# Redesigning a minibinder against a GNAT family acetyltransferase

The target is a GNAT family acetyltransferase from Geodermatophilaceae.

Target sequence: MIRRLDGPDWALLRDVRLRALRADPDAFASALHVEAAHPDEHWRAEVAAGVWFLSHPLGLAHGTLDGSDAVLSAMWVSPTARGHGVGVSLVGAVVDWATAEGADRLLARVFDDAPHARALYGGAGFVPEPTARASRWHPPRTWRTWALPLPVVGTAPES

Starting binder: MKIIIEKLSKEMEEYLEKKLKEFIEKKKSFASFVEFLLSFNLSSRIRHKYIREFRKLRGEDEKYLF

Folding the sequences together gives this model.
């Protein structure tokens, strides 16, 4: 079950985010020790600064609007929950949200050396753009934008 | 009924950009900037834009790309 987080959920967001950074530090451009040092008010602000989706037992995704686009980020699935369609479900929740917001595309930034992420987004219909960029946080790794045009065919409800 | 600001006047845009720079210059917290933005009835698109710019000016923009 996918749930959108709201204001009271700031401590839950913090706990899952820090767990993600501990479990998969190379998947993110952030450090556990930096984020663990943030005060409670930071996490309250994070819940308000974007849209967060939580999948039980442990999966997280983040959505923001960027002009006519939406951006999916902070995608994480707990190792113990992998292989159960949690990643697919989280992508679906962000797609539904971005579509409801009227976004033209959903974007994700994906490291070129992340085969599981590439498989997830490719399977969801995202297409990688040709331009690679160097990561400032994890040099010499590269990343690129993957884009999914919205609405996805066959998913929009008939009015 | 709450009126949500979907488009900024030039004056409001200049004001928000001035405040953004002020928060960065005075090293004010991310939380305080989000609270400031929430004091307006801004659309999510406008609010997310200024939060993205705040993170960029702090050198933290890559942090939320992945």
């Amino acid at each position: 079950m996918i749930r959108r987080l709201d204001g009271p959920d700031w401590a839950l967001l913090r706990d899952v985010r820090l767990r993600a950074l501990r479990a998969d530090p190379d998947a993110f451009a952030s450090a556990l020790h930096v984020e663990a040092a943030h005060p409670d008010e930071h996490w309250r602000a994070e819940v308000a600064a974007g849209v967060w989706f939580l999948s039980h037992p442990l999966g997280l995704a983040h959505g923001t609007l960027d002009g006519s686009d939406a951006v999916l980020s902070a995608m994480w699935v707990s190792p113990t929950a992998r292989g159960h369609g949690v990643g697919v479900s989280l992508v679906g929740a962000v797609v539904d949200w971005a579509t409801a917001e009227g976004a033209d595309r959903l974007l994700a930034r994906v490291f070129d050396d992340a085969p599981h992420a590439r498989a997830l987004y490719g399977g969801a219909g995202f297409v990688p753009e040709p331009t690679a960029r160097a990561s400032r946080w994890h040099p010499p790794r590269t990343w690129r934008t993957w884009a999914l045009p919205l609405p996805v065919v066959g998913t929009a409800p008939e009015s | 009924m709450k009126i949500i600001i979907e488009k900024l006047s030039k004056e409001m845009e200049e004001y928000l950009e001035k405040k953004l720079k002020e928060f960065i210059e005075k090293k004010k917290s991310f939380a305080s900037f989000v609270e400031f933005l929430l004091s307006f009835n801004l659309s999510s698109r406008i609010r997310h834009k200024y939060i993205r710019e705040f993170r960029k000016l702090r050198g933290e923009d890559e942090k939320y790309l992945f």

Every structure and outcome here is a computed prediction, and none rests on a binding measurement.

## Round 1: K18R and K63L

Problem: Do K18R and K63L help or hurt?

Solution: Neither, by prediction, so the parent sequence stays. Binder position 18, in helix 1, makes no lasting target contact. In helix 4, Leu63 gives up lysine's salt bridge to target Glu35, stays against Ser30 and gains a backbone hydrogen bond to Arg17. The salt bridge appears dispensable.

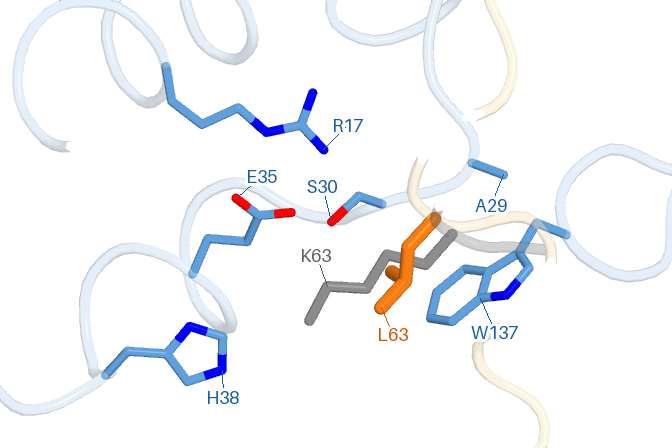
K63L near target Arg17, Ser30 and Glu35, with old side chains gray, new ones orange and target residues blue. The close-ups each come from a single predicted structure, whose polar contacts are dashed; a bond that most other predictions lack is treated as absent in the text.

## Round 2: V34A and R45F

Problem: Predict the consequence of V34A and R45F for target engagement.

Solution: Probably much weaker engagement. In binder helix 2, Ala34 still meets target Ala45. In helix 3, Phe45 keeps arginine's contact with target Leu65, but its ring cannot donate hydrogen bonds to the backbone of Gly67 and Glu101, a plausible source of the loss.

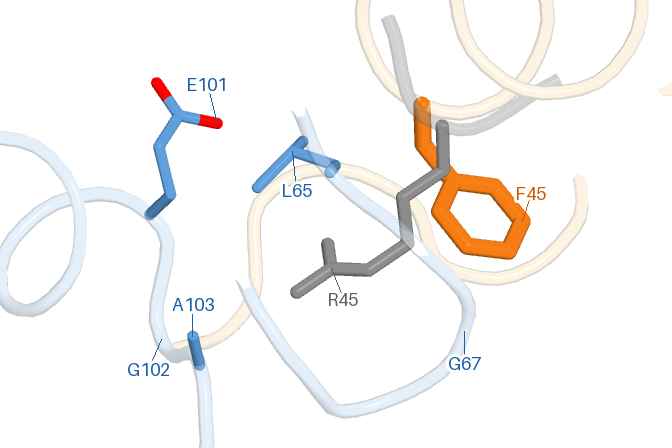
R45F beside target Leu65, Gly67 and Glu101.

## Round 3: R45K and H48K

Problem: Would the R45K and H48K variant bind less well than the parent sequence?

Solution: Yes, far less well by prediction, with no reliable placement on the target. In the parent's helix 3, His48 nestles against target Gly50, Thr64 and Leu65 and bonds to the Leu65 backbone. Lysine has neither that ring nor Arg45's branched hydrogen-bonding tip, so positive charge alone seems insufficient.

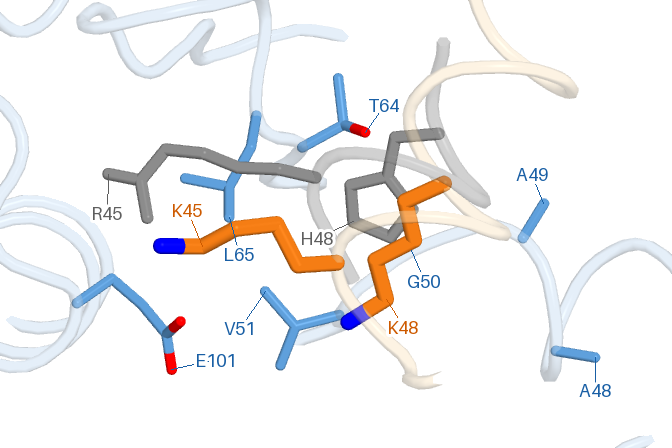
R45K and H48K with target Gly50, Thr64, Leu65 and Glu101.

## Round 4: V34A and I51E

Problem: Are V34A and I51E likely to make the binder stickier?

Solution: No, likely less sticky. Binder Ala34 only grazes target Ala45, which valine covers. Glu51 in helix 3 retains isoleucine's contact with target Ala49, but sets a charge against a methyl group. Binder Phe30 also slips off target His42 and Glu46. This alanine patch probably prefers nonpolar cover.

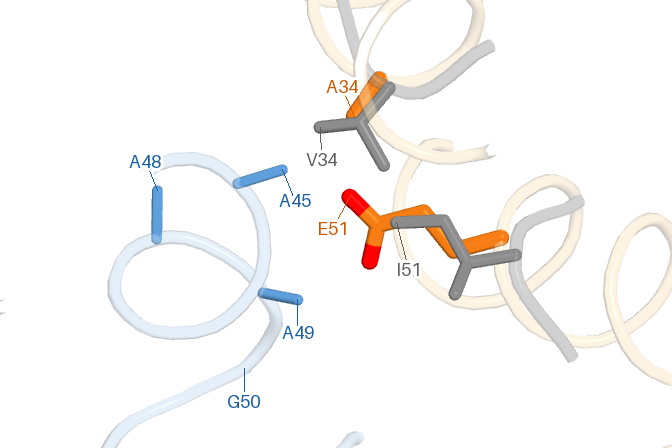
V34A and I51E facing target Ala45 and Ala49.

## Round 5: S44F and Y64H

Problem: Tag the S44F and Y64H variant as better, worse or a tie.

Solution: Much worse, as modelled. In binder helix 3, Phe44 reaches target Gly50, Leu65 and Trp97, whereas serine just brushes Leu65. In helix 4, the shorter His64 loses tyrosine's hydrogen bonds to target Glu46 and Ser73. Either that loss or crowding by Phe44 could be responsible.

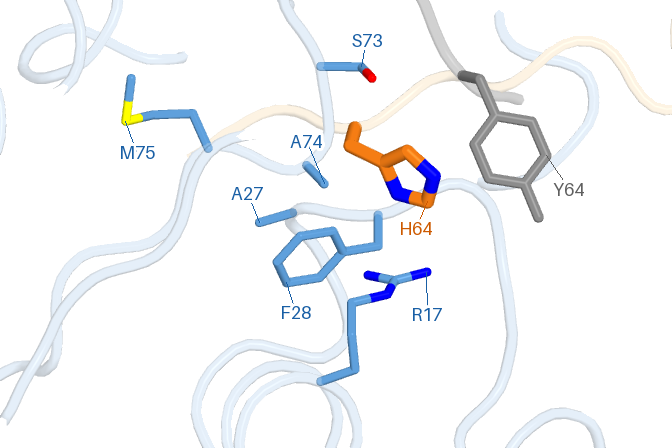
Y64H near target Ala27, Phe28 and Ser73, with the old binder laid onto the new pose.

## Round 6: S29A and E62Q

Problem: Is there any binding benefit from S29A and E62Q?

Solution: No predicted benefit, and no harm. Binder loop residue Ser29 only skims target Glu41, and alanine drops that contact. In helix 4, neutral Gln62 stays against target Arg136 but loses glutamate's salt bridge and its hydrogen bonds along Ser135 to Trp137. Those bonds seem optional here.

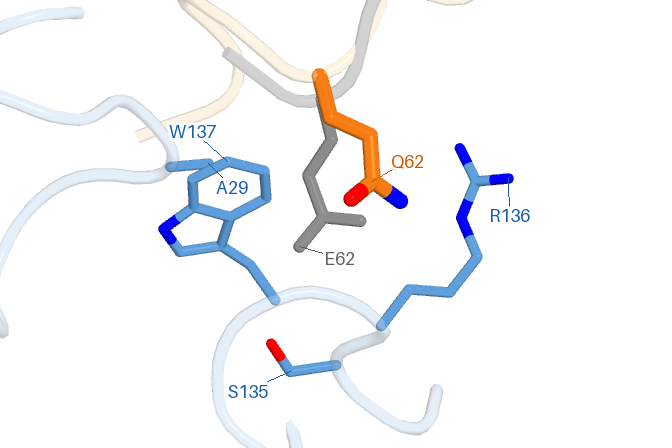
E62Q beside target Ser135, Arg136 and Trp137.

## Round 7: R52E and E62F

Problem: Do R52E and E62F help or hurt?

Solution: They are predicted to hurt badly, leaving the binding arrangement uncertain. Arg52, in binder helix 3, forms a salt bridge with target Asp66 and hydrogen bonds to Thr64 and the Leu65 backbone. Glutamate would probably repel Asp66, while Phe62 replaces a polar partner of target Arg136 with a bulky ring.

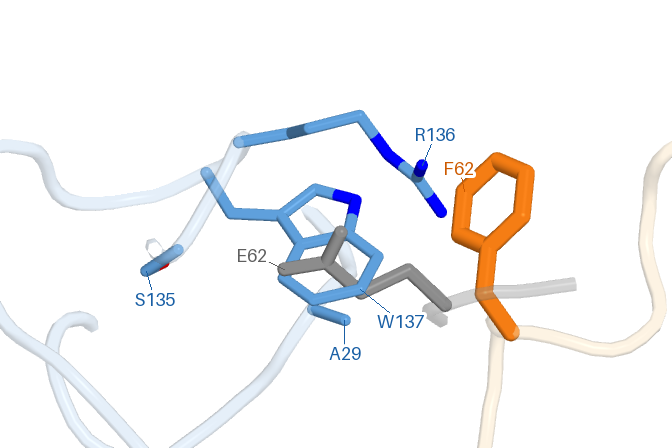
E62F with target Ala29, Ser135, Arg136 and Trp137.

## Round 8: R45I and Y64P

Problem: What do R45I and Y64P mean for target engagement?

Solution: Probably far weaker engagement. Binder Ile45 touches target Leu65 but cannot bond to Gly67 or Glu101. Pro64 loses tyrosine's contacts and may distort helix 4, which would explain why binder Leu65 and Phe66 also lose contacts with target Arg109 and Ala74, respectively.

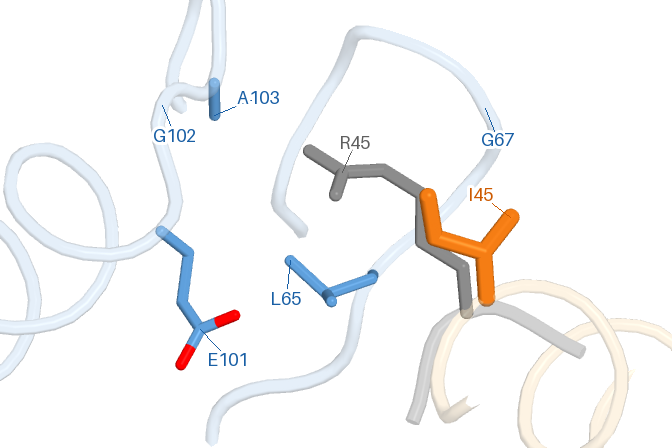
R45I near target Leu65, Gly67 and Glu101.

## Round 9: F30N and E62Q

Problem: Would F30N with E62Q bind less well than the parent sequence?

Solution: Yes, much less well, the prediction says. Phe30, in binder helix 2, spreads across target His42, Ala45 and Glu46, whereas small, polar asparagine only grazes Glu46. Gln62 again lacks the salt bridge, but that is tolerated in round 6, so the missing ring is the likelier cause.

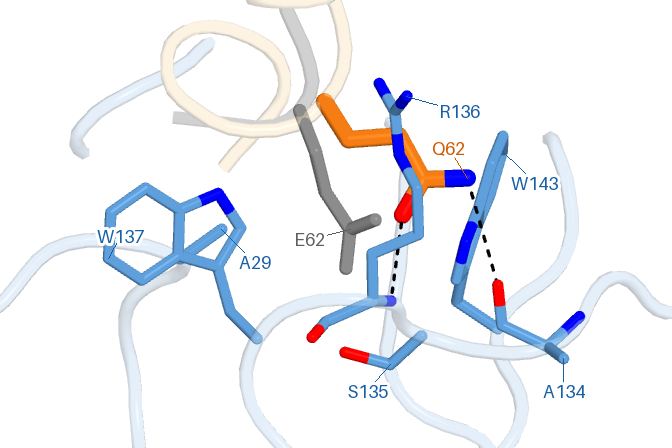
E62Q alongside target Arg136 and Trp137.

## Round 10: K63L and L65Y

Problem: Are K63L and L65Y likely to make the binder stickier?

Solution: Yes, likely stickier, and this variant becomes the parent sequence. In binder helix 4, Leu63 trades the salt bridge to target Glu35 for a nonpolar fit against Ala29 and Ser30. The larger Tyr65 meets target Thr64, whereas leucine meets Arg109. Since K63L brings no gain in round 1, the tyrosine or the pairing probably matters.

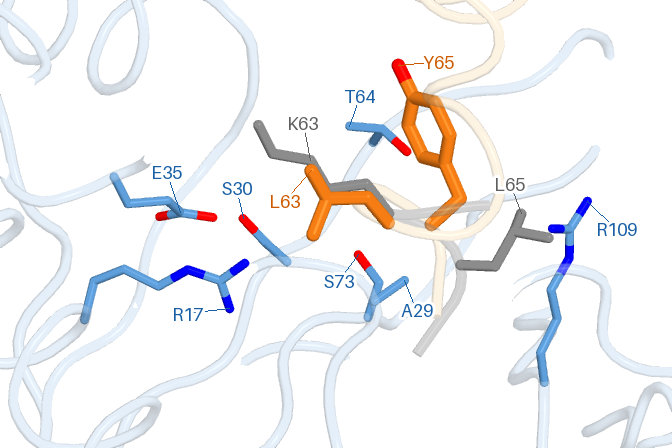
K63L and L65Y among target Ala29, Ser30, Glu35, Thr64 and Arg109.

## Round 11: I51V and F66I

Problem: Is the I51V and F66I variant better, worse or a tie?

Solution: Better, by prediction, and both replacements join the parent sequence. Binder Val51 still covers target Ala49. At the binder's tail, Ile66 keeps phenylalanine's contacts with target Arg109, Phe111 and Trp143 and its backbone bond to Ala74. Elsewhere, binder Leu38 and Gly59 gain contacts while salt bridges to target Arg136 disappear. Smaller nonpolar groups may seat more easily, but the contacts leave the cause open.

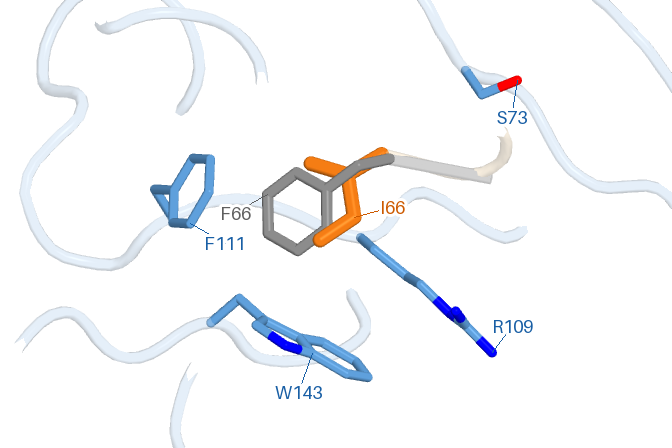
F66I against target Arg109, Phe111 and Trp143.

## Round 12: K18R and E35R

Problem: Do K18R and E35R bring any binding benefit?

Solution: No benefit and no harm are predicted, so neither is kept. Binder position 18 remains out of contact. In helix 2, Arg35 forms a salt bridge with target Glu41 that glutamate cannot, but competition from water may leave it worth little.

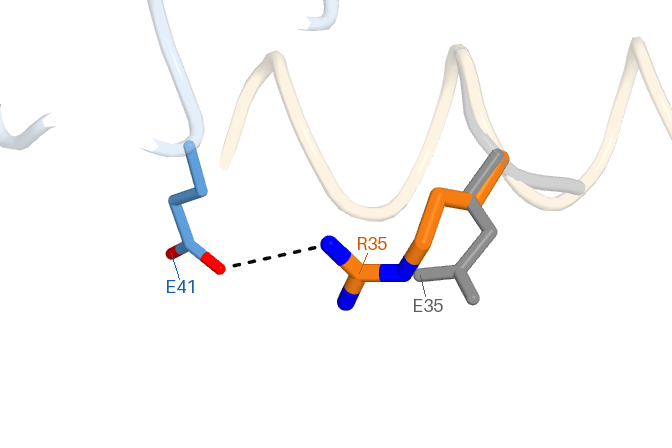
E35R beside target Glu41.

## Round 13: F30P and R45E

Problem: Do F30P and R45E help or hurt?

Solution: They hurt severely in the prediction, which finds no dependable complex. Proline removes the binder ring lying across target His42, Ala45, Glu46 and Ala49. Glu45 cannot donate arginine's hydrogen bonds and would bring negative charge near target Glu101. Either could be enough.

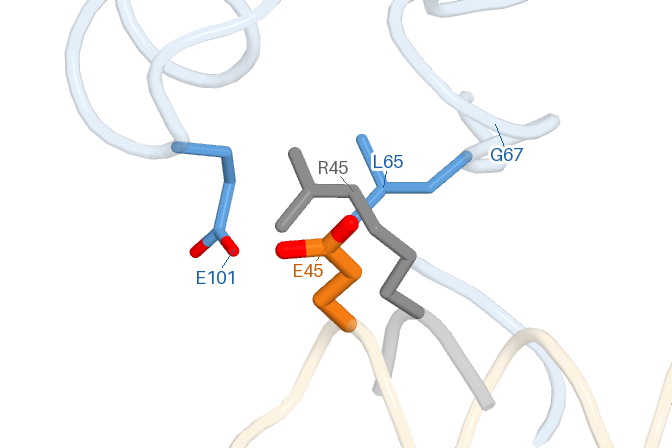
R45E with target Leu65, Gly67 and Glu101.

## Round 14: M1G and K27G

Problem: Predict how M1G and K27G affect target engagement.

Solution: Probably no change in engagement, and the parent sequence stands. Both positions lie in binder loops without lasting target contact before or after, so trimming them to glycine removes nothing from the interface.

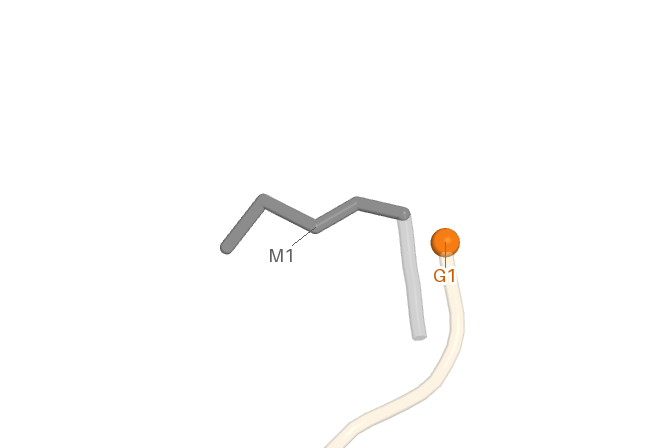
M1G, with no target residue close enough to be drawn.

## Round 15: E17D and D61E

Problem: Would E17D with D61E bind less well than the parent sequence?

Solution: No, it is expected to bind about as well, and is not kept. Binder position 17, in helix 1, stays out of contact. In helix 4, Glu61 preserves aspartate's salt bridge to target Arg109, suggesting that either acid has suitable reach.

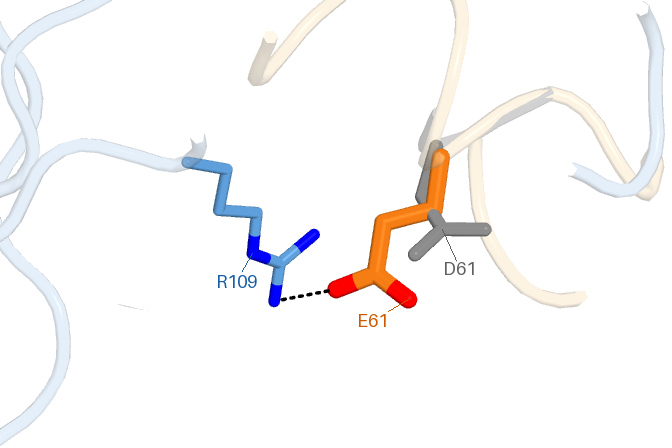
D61E next to target Arg109.

## Round 16: G59W and E62Q

Problem: Are G59W and E62Q likely to make the binder stickier?

Solution: No, likely less sticky. Trp59, in the binder loop before helix 4, leans on target Arg136 but loses glycine's backbone bond to Trp137. Gln62 keeps only faint contacts, and binder Asp61 loses its salt bridge to target Arg109. Tryptophan may disturb a turn that suits glycine, though E62Q could matter more in this parent.

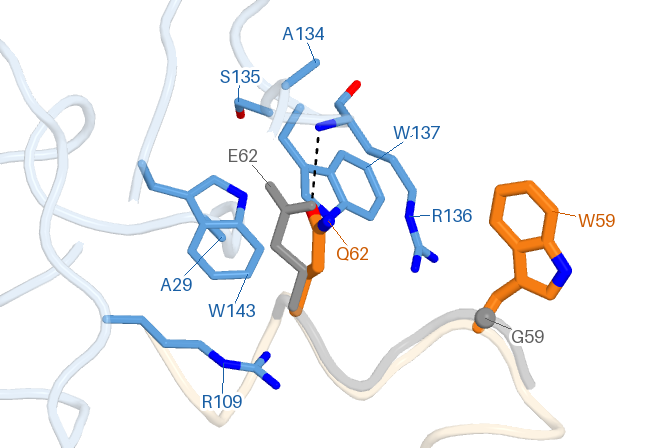
G59W and E62Q near target Arg109, Arg136 and Trp137.

## Round 17: R52N and R55A

Problem: Tag the R52N and R55A variant as better, worse or a tie.

Solution: Far worse, as computed. Binder Asn52 still bonds to the backbone of target Leu65 but loses Thr64 and Asp66. Ala55, also in helix 3, gives up arginine's salt bridge to target Glu46. These acidic target residues appear to need long, positive partners.

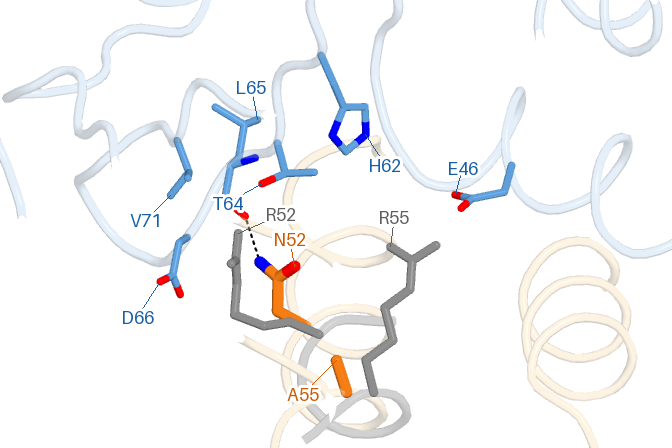
R52N and R55A with target Glu46, Thr64, Leu65 and Asp66.

## Round 18: L38A and L63Q

Problem: Is there any binding benefit from L38A and L63Q?

Solution: Neither benefit nor harm is predicted, so the parent sequence is retained. In binder helix 2, Ala38 loses leucine's contact with target Ala48. Gln63 keeps leucine's contacts with target Ala29, Ser30 and Trp137 and adds a backbone bond to Arg17. Position 63 evidently need not be nonpolar.

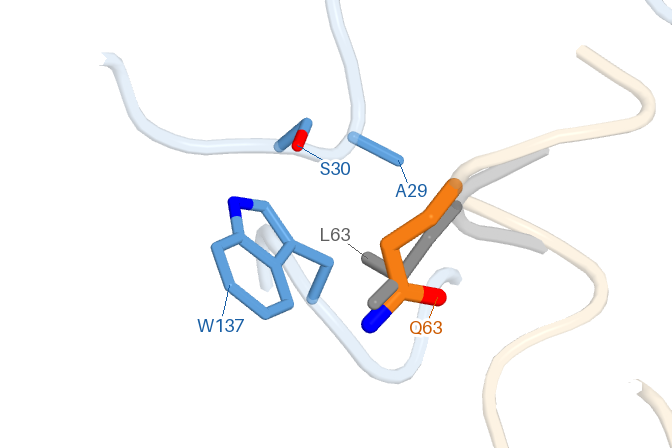
L63Q beside target Ala29, Ser30 and Trp137.

## Round 19: R55N and Y64N

Problem: Do R55N and Y64N help or hurt?

Solution: They are predicted to hurt greatly. Binder Asn55 has no charge to pair with target Glu46. Asn64 loses tyrosine's hydrogen bonds to target His38 and Ser73, and binder Tyr65 leaves target Thr64. Asparagine seems too short at one or both sites.

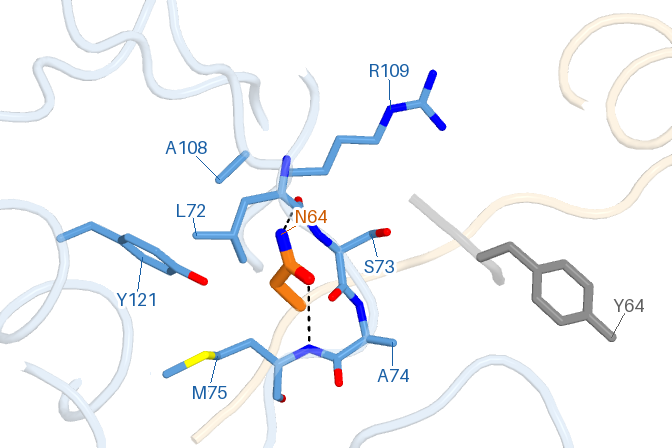
Y64N near target Ser73 and Ala74, with the old binder laid onto the new pose.

## What this target wants from a binder

The best design comes from round 11 and carries I51V, K63L, L65Y and F66I. It is predicted to improve on the start, with a confidently modelled interface.

Final binder: MKIIIEKLSKEMEEYLEKKLKEFIEKKKSFASFVEFLLSFNLSSRIRHKYVREFRKLRGEDELYYI

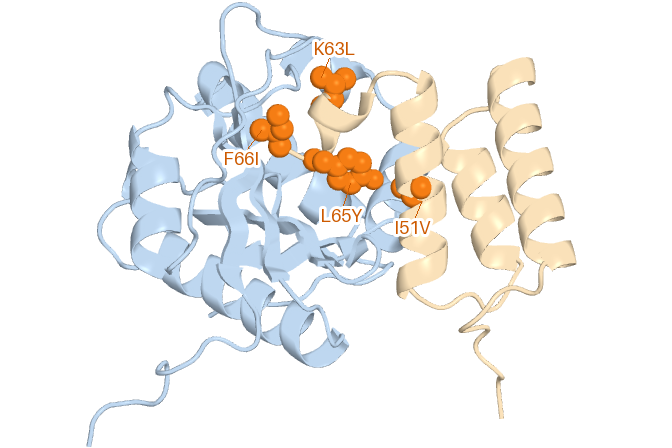
The final complex, with the target pale blue, the binder pale orange and side chains that differ from the start as orange spheres.

The predictions favor a polar core on binder helix 3. Arg45 and His48 bond to the target's backbone, while Arg52 and Arg55 pair with target Asp66 and Glu46. Beside them, the target's helical patch around Ala45 and Ala49 favors nonpolar cover from binder Phe30, Val34 and Val51.

Toward the binder's tail, the predictions favor Gly59 in the turn, the long aromatic Tyr64 and Tyr65, and a nonpolar residue such as Ile66 against target Phe111 and Trp143. Binder position 61 accepts either acid, and position 63 is forgiving.

Because replacements come in pairs, individual roles remain inferences. Still, the predictions argue against shortening the core arginines or reversing their charge, removing or shrinking the rings at binder positions 30, 48 and 64, and placing charge against the alanine patch. Extra contacts at the rim offer no assured gain.